Interviewer: The target is an AraC effector-binding domain-containing protein: MEAKMIQRQGMLLVGMACDVTLKDVQKRVTINLAEHFMARKSEINNVINTREVFGLSTDPEDYNPDSDKFEYFIGIEVSSITEMPLDMVYREVPKNEYIVFTFKGPAENAGKVHNYLYTTWLKRNEYRLSGLFNIEVYDERFKGPEVEDSYTDIYFPIVKK
The starting design is an 84-residue minibinder: FPPNLTPRQIKALFGFINIKALQYAYRYGERRAAAGGRLSEAERREYRRVMGRLVASLEELLSRAPDDRDMQEQFAALRDFIAE

In silico complex, binder last:
Amino acid sequence: MEAKMIQRQGMLLVGMACDVTLKDVQKRVTINLAEHFMARKSEINNVINTREVFGLSTDPEDYNPDSDKFEYFIGIEVSSITEMPLDMVYREVPKNEYIVFTFKGPAENAGKVHNYLYTTWLKRNEYRLSGLFNIEVYDERFKGPEVEDSYTDIYFPIVKK
Amino acid sequence: FPPNLTPRQIKALFGFINIKALQYAYRYGERRAAAGGRLSEAERREYRRVMGRLVASLEELLSRAPDDRDMQEQFAALRDFIAE
């Protein structure tokens, strides 16, 4: 699997968030949130990156996946926070180095990326994960979460051991 | 899990739980390394309890899709990873 190391500056994102449990996955919670966000994306002011949309998954500290919620956020990059559309929030992503993988096809194919990261890439390289989050980045190659001829990048924050 | 999940729903749920199990196992390993291999018995017991529940959930989903080789391969990789 091809992987790229990328340095990325800090970002301010405006979008929508929801808390997700393992039992909520079959209810399409994150896909529905993303559809609602995309329908209202034009309400956001001060946009500086019209090419990329960011799906940010963040685990709380001491996360127990059997019982706890993680946060899914979807948003776009802005230059400043001035006026917030109704029911939208902002998130700040700090400057980081990332390992980036690209997968083809539906959203469930992300599992192969996660498997490779944990079982192979982290073992072969002198890096560890530096944060409790990952970022799916959607650009013009992304055609939808159920489309076979669609591409998605996943960013994982890393630091040298 | 609901008894009427579609094959696509089963696969999506399996993939998601498998990802979270990998993450949980990785973070446990990092905590153990940072502690010089000496986590408390309470921490070790909690890890075994949580991981056991995640594995049991994955096994239930596998039983509902016995011919899905992709799920079987992912589960085998997880089992190898947590055995380390």
Where do they meet?

Designer: The binder's first helix lies across target helix residues including V25, H114, N115 and Y118, and reaches loop residues D59 and P65. Its second helix meets the target's N64 to D66 loop, and its third lies near target K112, T119 and K123. These structures and all changes in binding are computed, with no measurement to confirm them.

Interviewer: What does R8→F/L22→I/Y26→F do to the binder?

Designer: It is predicted to weaken binding, so the start remains the running best. Binder R8 gives up its salt bridge to target E108, and F26 lacks the hydroxyl for a hydrogen bond to the target's L129 backbone. I22 keeps leucine's partners, so the lost polar contacts are the likelier cause.

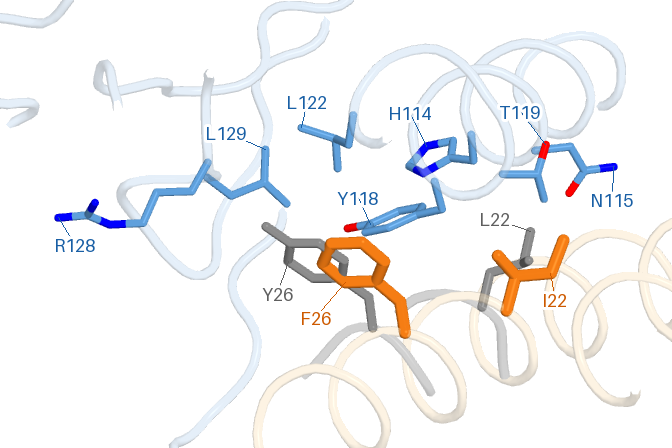
Y26→F and L22→I near target N115, Y118 and L129, with old side chains gray, new ones orange and target residues blue. Dashes in these pictures mark polar contacts in a single prediction; the text counts only contacts that most of the models share.

Interviewer: And L13→A/N18→F?

Designer: The modelled interface improves, and this candidate becomes the running best. In helix 1, A13 largely withdraws from target V25, while F18 rests against target N115, which asparagine only grazed. Binder K11 also reaches target E108, and binder L22 reaches H114. The ring may bury more surface, though neither mutation is tested alone.

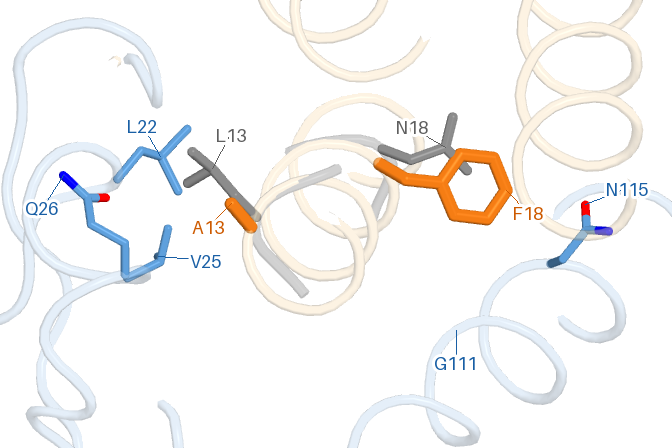
L13→A and N18→F beside target V25, Q26, G111 and N115.

Interviewer: How does A13→S/L54→I fare?

Designer: Predicted binding is about the same, so neither is kept. Like alanine, S13 only brushes the target. In helix 2, I54 retains target P65 but loses D66, a contact that seems dispensable.

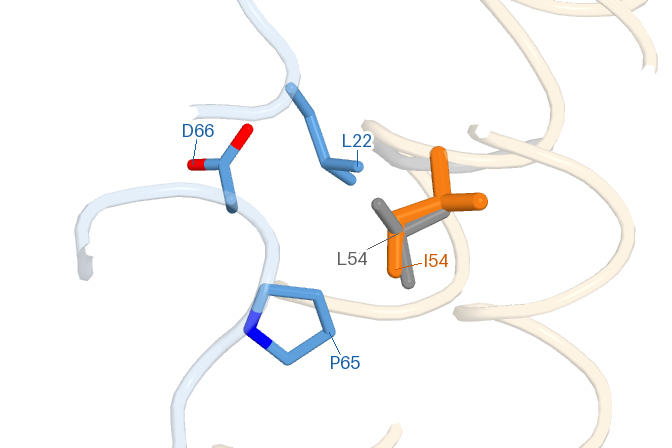
L54→I with target L22, P65 and D66.

Interviewer: What about F18→W/E30→M/F81→W?

Designer: The modelled interface deteriorates sharply, and all are dropped. W18 hydrogen-bonds to target N115 instead of resting against it. M30 still touches target R128 but cannot form a salt bridge. In helix 3, W81 loses phenylalanine's hold on target Y118, T119 and K123, and the nearby salt bridge from binder E84 to K123 goes too. The damage may be shared.

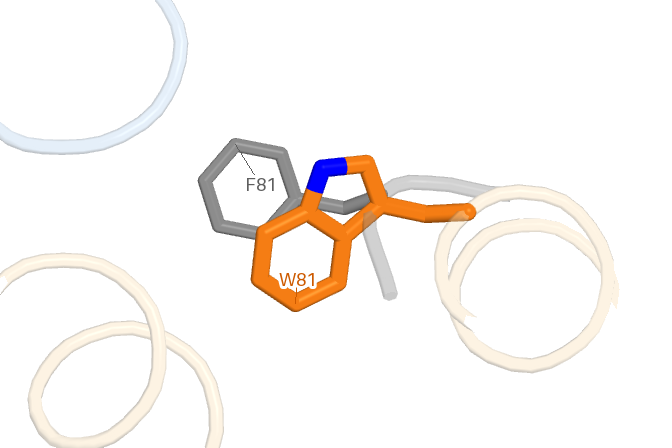
F81→W, with the old binder laid onto the new pose and no target residue close enough to draw.

Interviewer: What happens with L5→V/R27→A/R53→A?

Designer: Little changes in predicted binding, and the running best stands. Yet binder residue 5 leaves target Q26, and the arginines' salt bridges to target D59 and D66 vanish. Perhaps exposed charge pairs gain little over interacting with water.

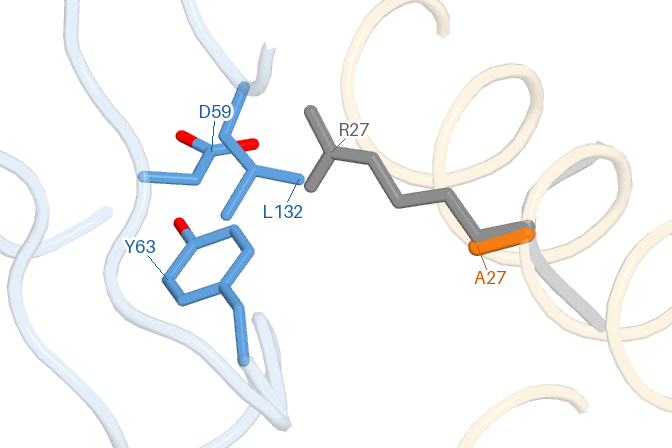
R27→A near target D59, Y63 and L132.

Interviewer: And Q9→N/F16→Y/Q74→E?

Designer: The modelled interface holds level, so these are set aside. Binder positions 9 and 74 remain at the fringe. Y16 keeps target V25 and F70 but loses V20 and L22, suggesting that this hydrophobic patch need not be fully covered.

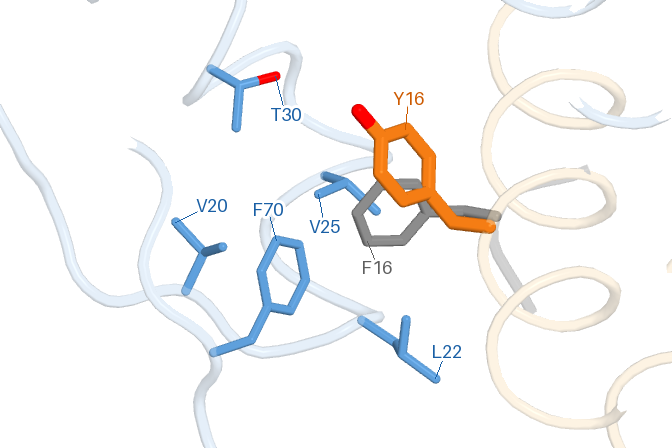
F16→Y among target V20, L22, V25 and F70.

Interviewer: What comes of Y24→F/E30→K/F81→W?

Designer: This candidate is predicted to weaken binding and is discarded. F24 still meets target P65, and W81 keeps target Y118 and T119 while losing K123. K30 replaces a salt bridge with a positive charge beside target R128. Repulsion is a plausible contributor, though it is not isolated.

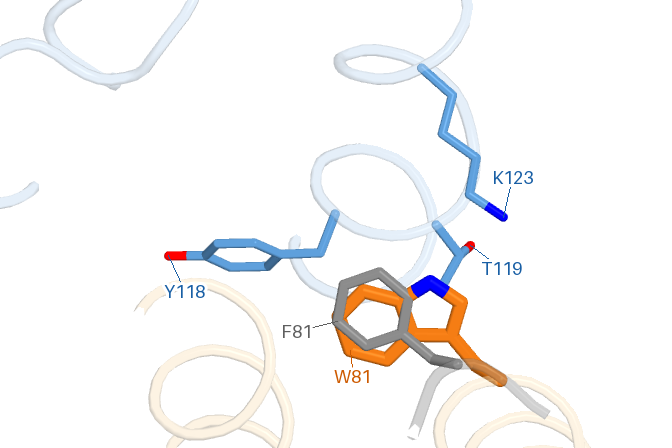
F81→W beside target Y118, T119 and K123.

Interviewer: How about P2→L/L22→E?

Designer: Predicted binding hardly moves, and neither goes forward. Binder L2 gains a backbone hydrogen bond to target Q26. Binder E22 loses target H114 but stays against Y118 and hydrogen-bonds to N115. These gains may offset losses elsewhere, including the salt bridge from binder D70 to target K112.

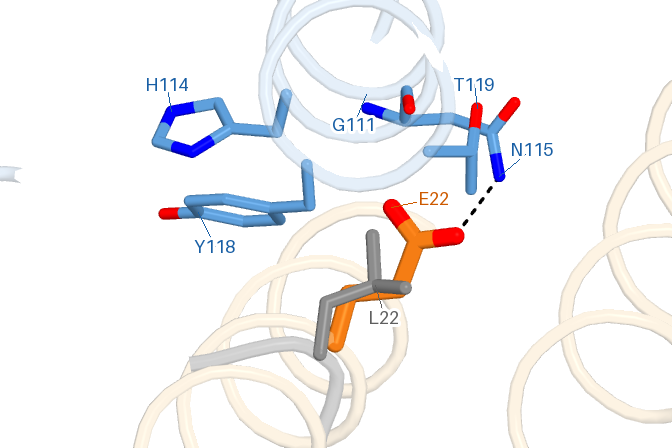
L22→E near target H114, N115 and Y118.

Interviewer: What does F18→Y/Y24→Q/F81→Q give?

Designer: The modelled interface deteriorates, leaving the running best in place. Y18 adds a hydrogen bond to target N115 and Q24 still touches target P65, but Q81 only skims target Y118, T119 and K123. The contacts that arrived with F18, to target E108 and H114, also disappear. The extra hydrogen bond apparently cannot compensate.

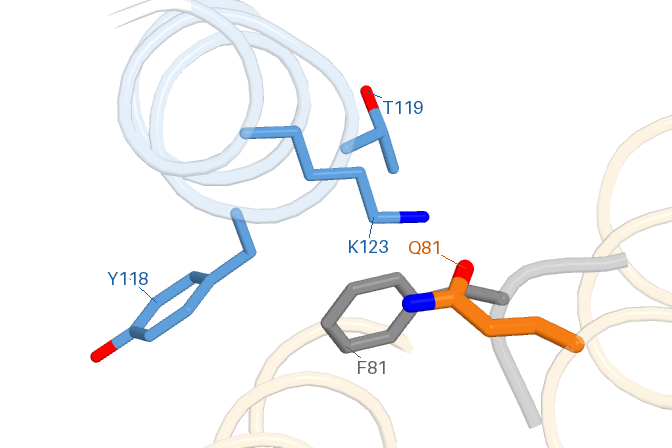
F81→Q near target Y118, T119 and K123.

Interviewer: And R8→V/I19→F?

Designer: Weaker binding is predicted, so both are dropped. V8 no longer reaches target E146. Binder I19 fits against target G111 and H114, whereas F19 keeps only H114. Glycine leaves a shallow spot on a helix, which may suit a compact side chain better than a ring.

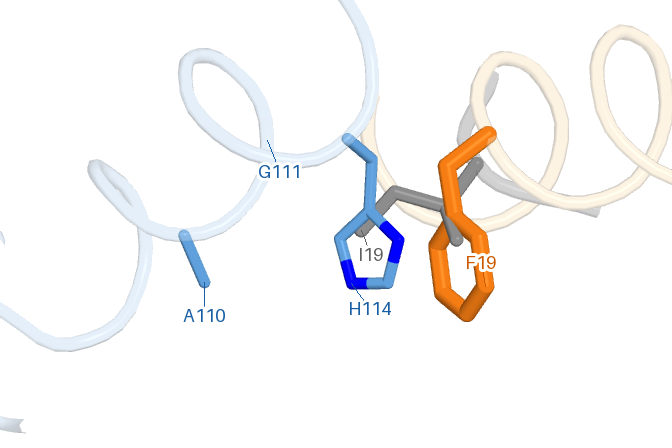
I19→F beside target A110, G111 and H114.

Interviewer: What is the result of Y26→M/E46→Q?

Designer: The prediction is essentially unchanged, and so is the running best. M26 keeps target Y118 but loses L122 and L129, including the backbone hydrogen bond, while Q46 remains marginal to target N64. Binder Q23 gains a hydrogen bond to Y118, which might compensate. Tyrosine therefore seems replaceable here.

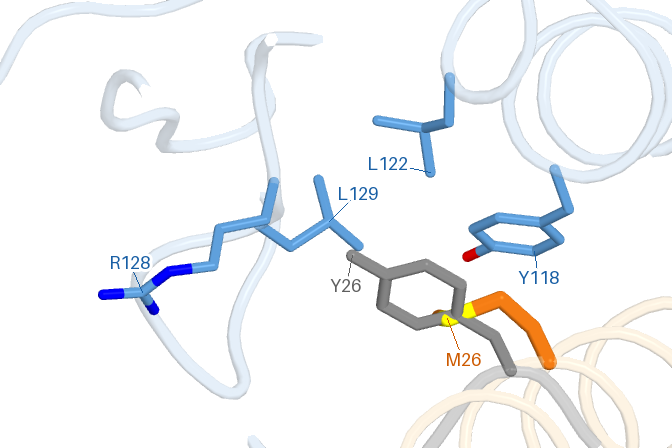
Y26→M near target Y118, L122 and L129.

Interviewer: What about F1→S/F16→P/F81→L?

Designer: This set is predicted to strengthen binding and becomes the running best. S1 makes no stable contact, P16 retains only target V25, and L81 just grazes target Y118 and K123. Binder A13 now settles against target Q26 as L5 leaves it. Proline could reshape helix 1, but the mostly shrinking contacts do not explain the gain.

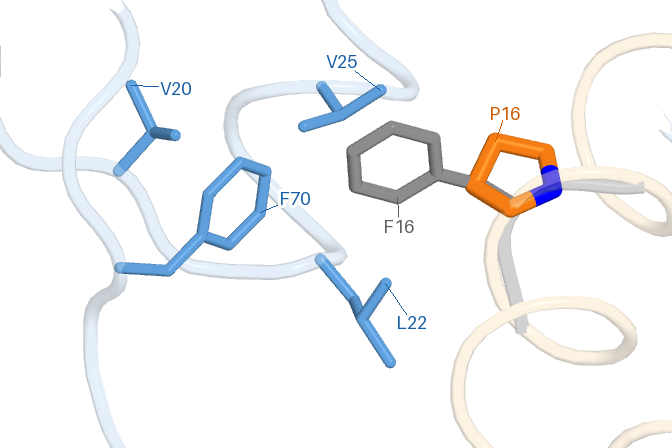
F16→P with target V20, L22, V25 and F70.

Interviewer: How does Y24→I/Y26→L/R27→Y do?

Designer: Predicted binding weakens greatly, and none is kept. I24 shifts from target P65 to Y63, Y27 trades target D59 and L132 for Y63, and L26 keeps only target Y118. Binder F18 and I19 also lose target G111. Despite new polar contacts elsewhere, helix 1 seems to sit less well.

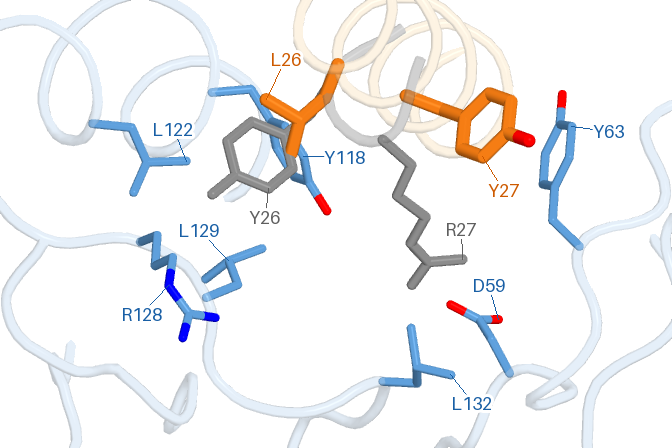
Y26→L and R27→Y near target D59, Y63, Y118 and L129.

Interviewer: And Q23→M/R27→I/A77→S?

Designer: The modelled interface is comparable, so the running best stays. M23 adds target Y63 to its Y118 contact, I27 keeps target L132 without the D59 salt bridge, and S77 remains peripheral. Again, binder position 27 seems not to need its charge.

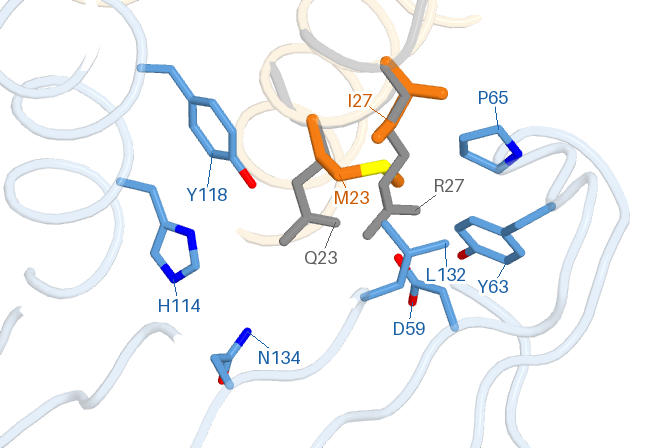
Q23→M and R27→I near target D59, Y63, Y118 and L132.

Interviewer: What follows from I19→R/L22→V/Y26→I?

Designer: The modelled interface deteriorates, and the candidate is set aside. R19 loses target A110 and G111, the shorter V22 loses target H114 and N115, and I26 retains only target Y118. Together they appear to loosen the fit along this target helix.

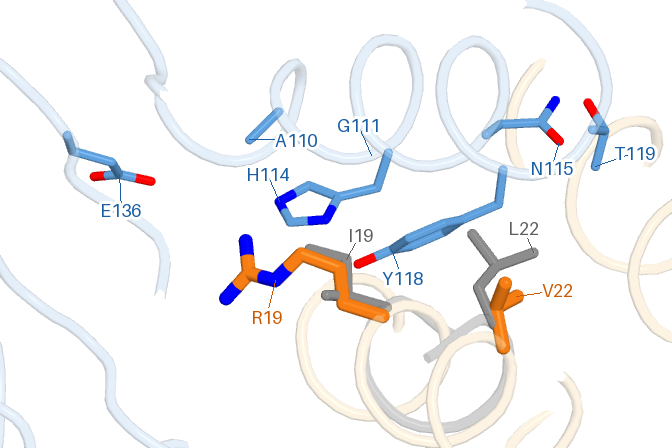
I19→R and L22→V beside target A110, G111, H114, N115 and Y118.

Interviewer: How about A13→T/A77→E?

Designer: No real change in binding is predicted, so neither is adopted. T13 meets target Q26 as alanine does. In helix 3, E77 reaches target N115 and forms a hydrogen bond, perhaps only repaying the cost of shedding water.

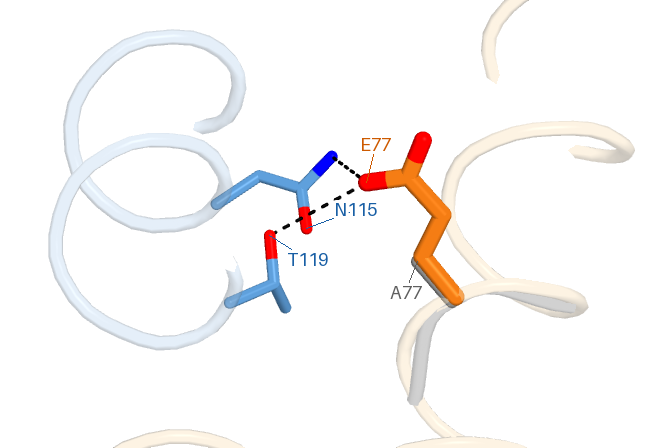
A77→E next to target N115 and T119.

Interviewer: And A12→F/R27→K?

Designer: The modelled interface neither gains nor loses appreciably, and the running best holds. Binder A12 merely grazes target E108, whereas F12 reaches target Q26, R28 and I31. K27 preserves the salt bridge to target D59 but loses L132. Added contact again brings no net benefit.

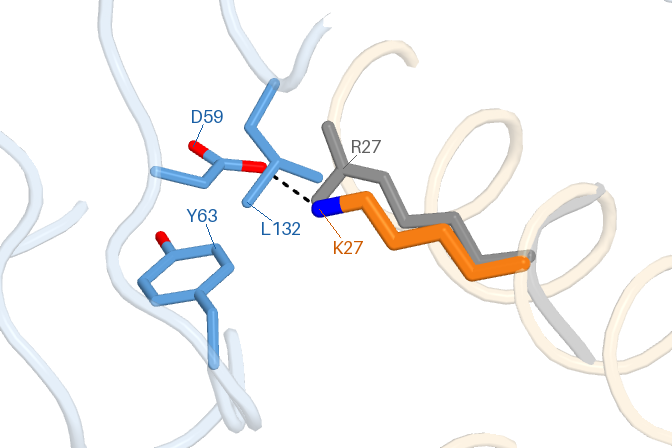
R27→K with target D59, Y63 and L132.

Interviewer: Which design is best overall?

Designer: The one carrying F1→S/L13→A/F16→P/N18→F/F81→L, which is predicted to bind better than the start and has a confidently modelled interface: SPPNLTPRQIKAAFGPIFIKALQYAYRYGERRAAAGGRLSEAERREYRRVMGRLVASLEELLSRAPDDRDMQEQFAALRDLIAE

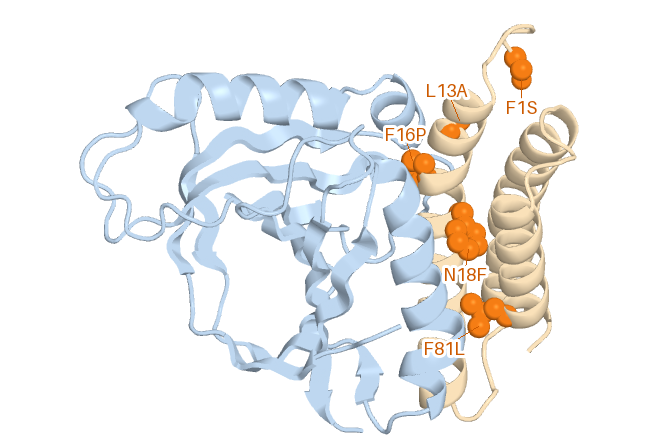
The final complex, with the target pale blue, the binder pale orange and side chains that differ from the start as orange spheres.

Interviewer: What does this target want from a binder?

Designer: The predictions favor a close fit of binder helix 1 along target A110 to Y118, though mutations come in groups and individual credit is uncertain. That means phenylalanine at 18 against target G111 and N115, compact isoleucine at 19, and leucine at 22, where glutamate is also tolerated. Binder Y24 covers target P65, and Y26 reaches target L122 and L129, although methionine can stand in at 26. Binder R8 and E30 pair with target E108 and R128. Binder K20 bridges to target D59 throughout the final interface's contact with that loop, but is never varied.

The salt bridges from binder R27 and R53 look optional, and positions 16 and 81 need not be aromatic. The predictions argue against larger rings at 18, a ring or long charged chain at 19, tryptophan or glutamine at 81, and losing the charge at 8 or the acid at 30. They also disfavor reworking 24, 26 and 27 together in a way that unseats the first helix.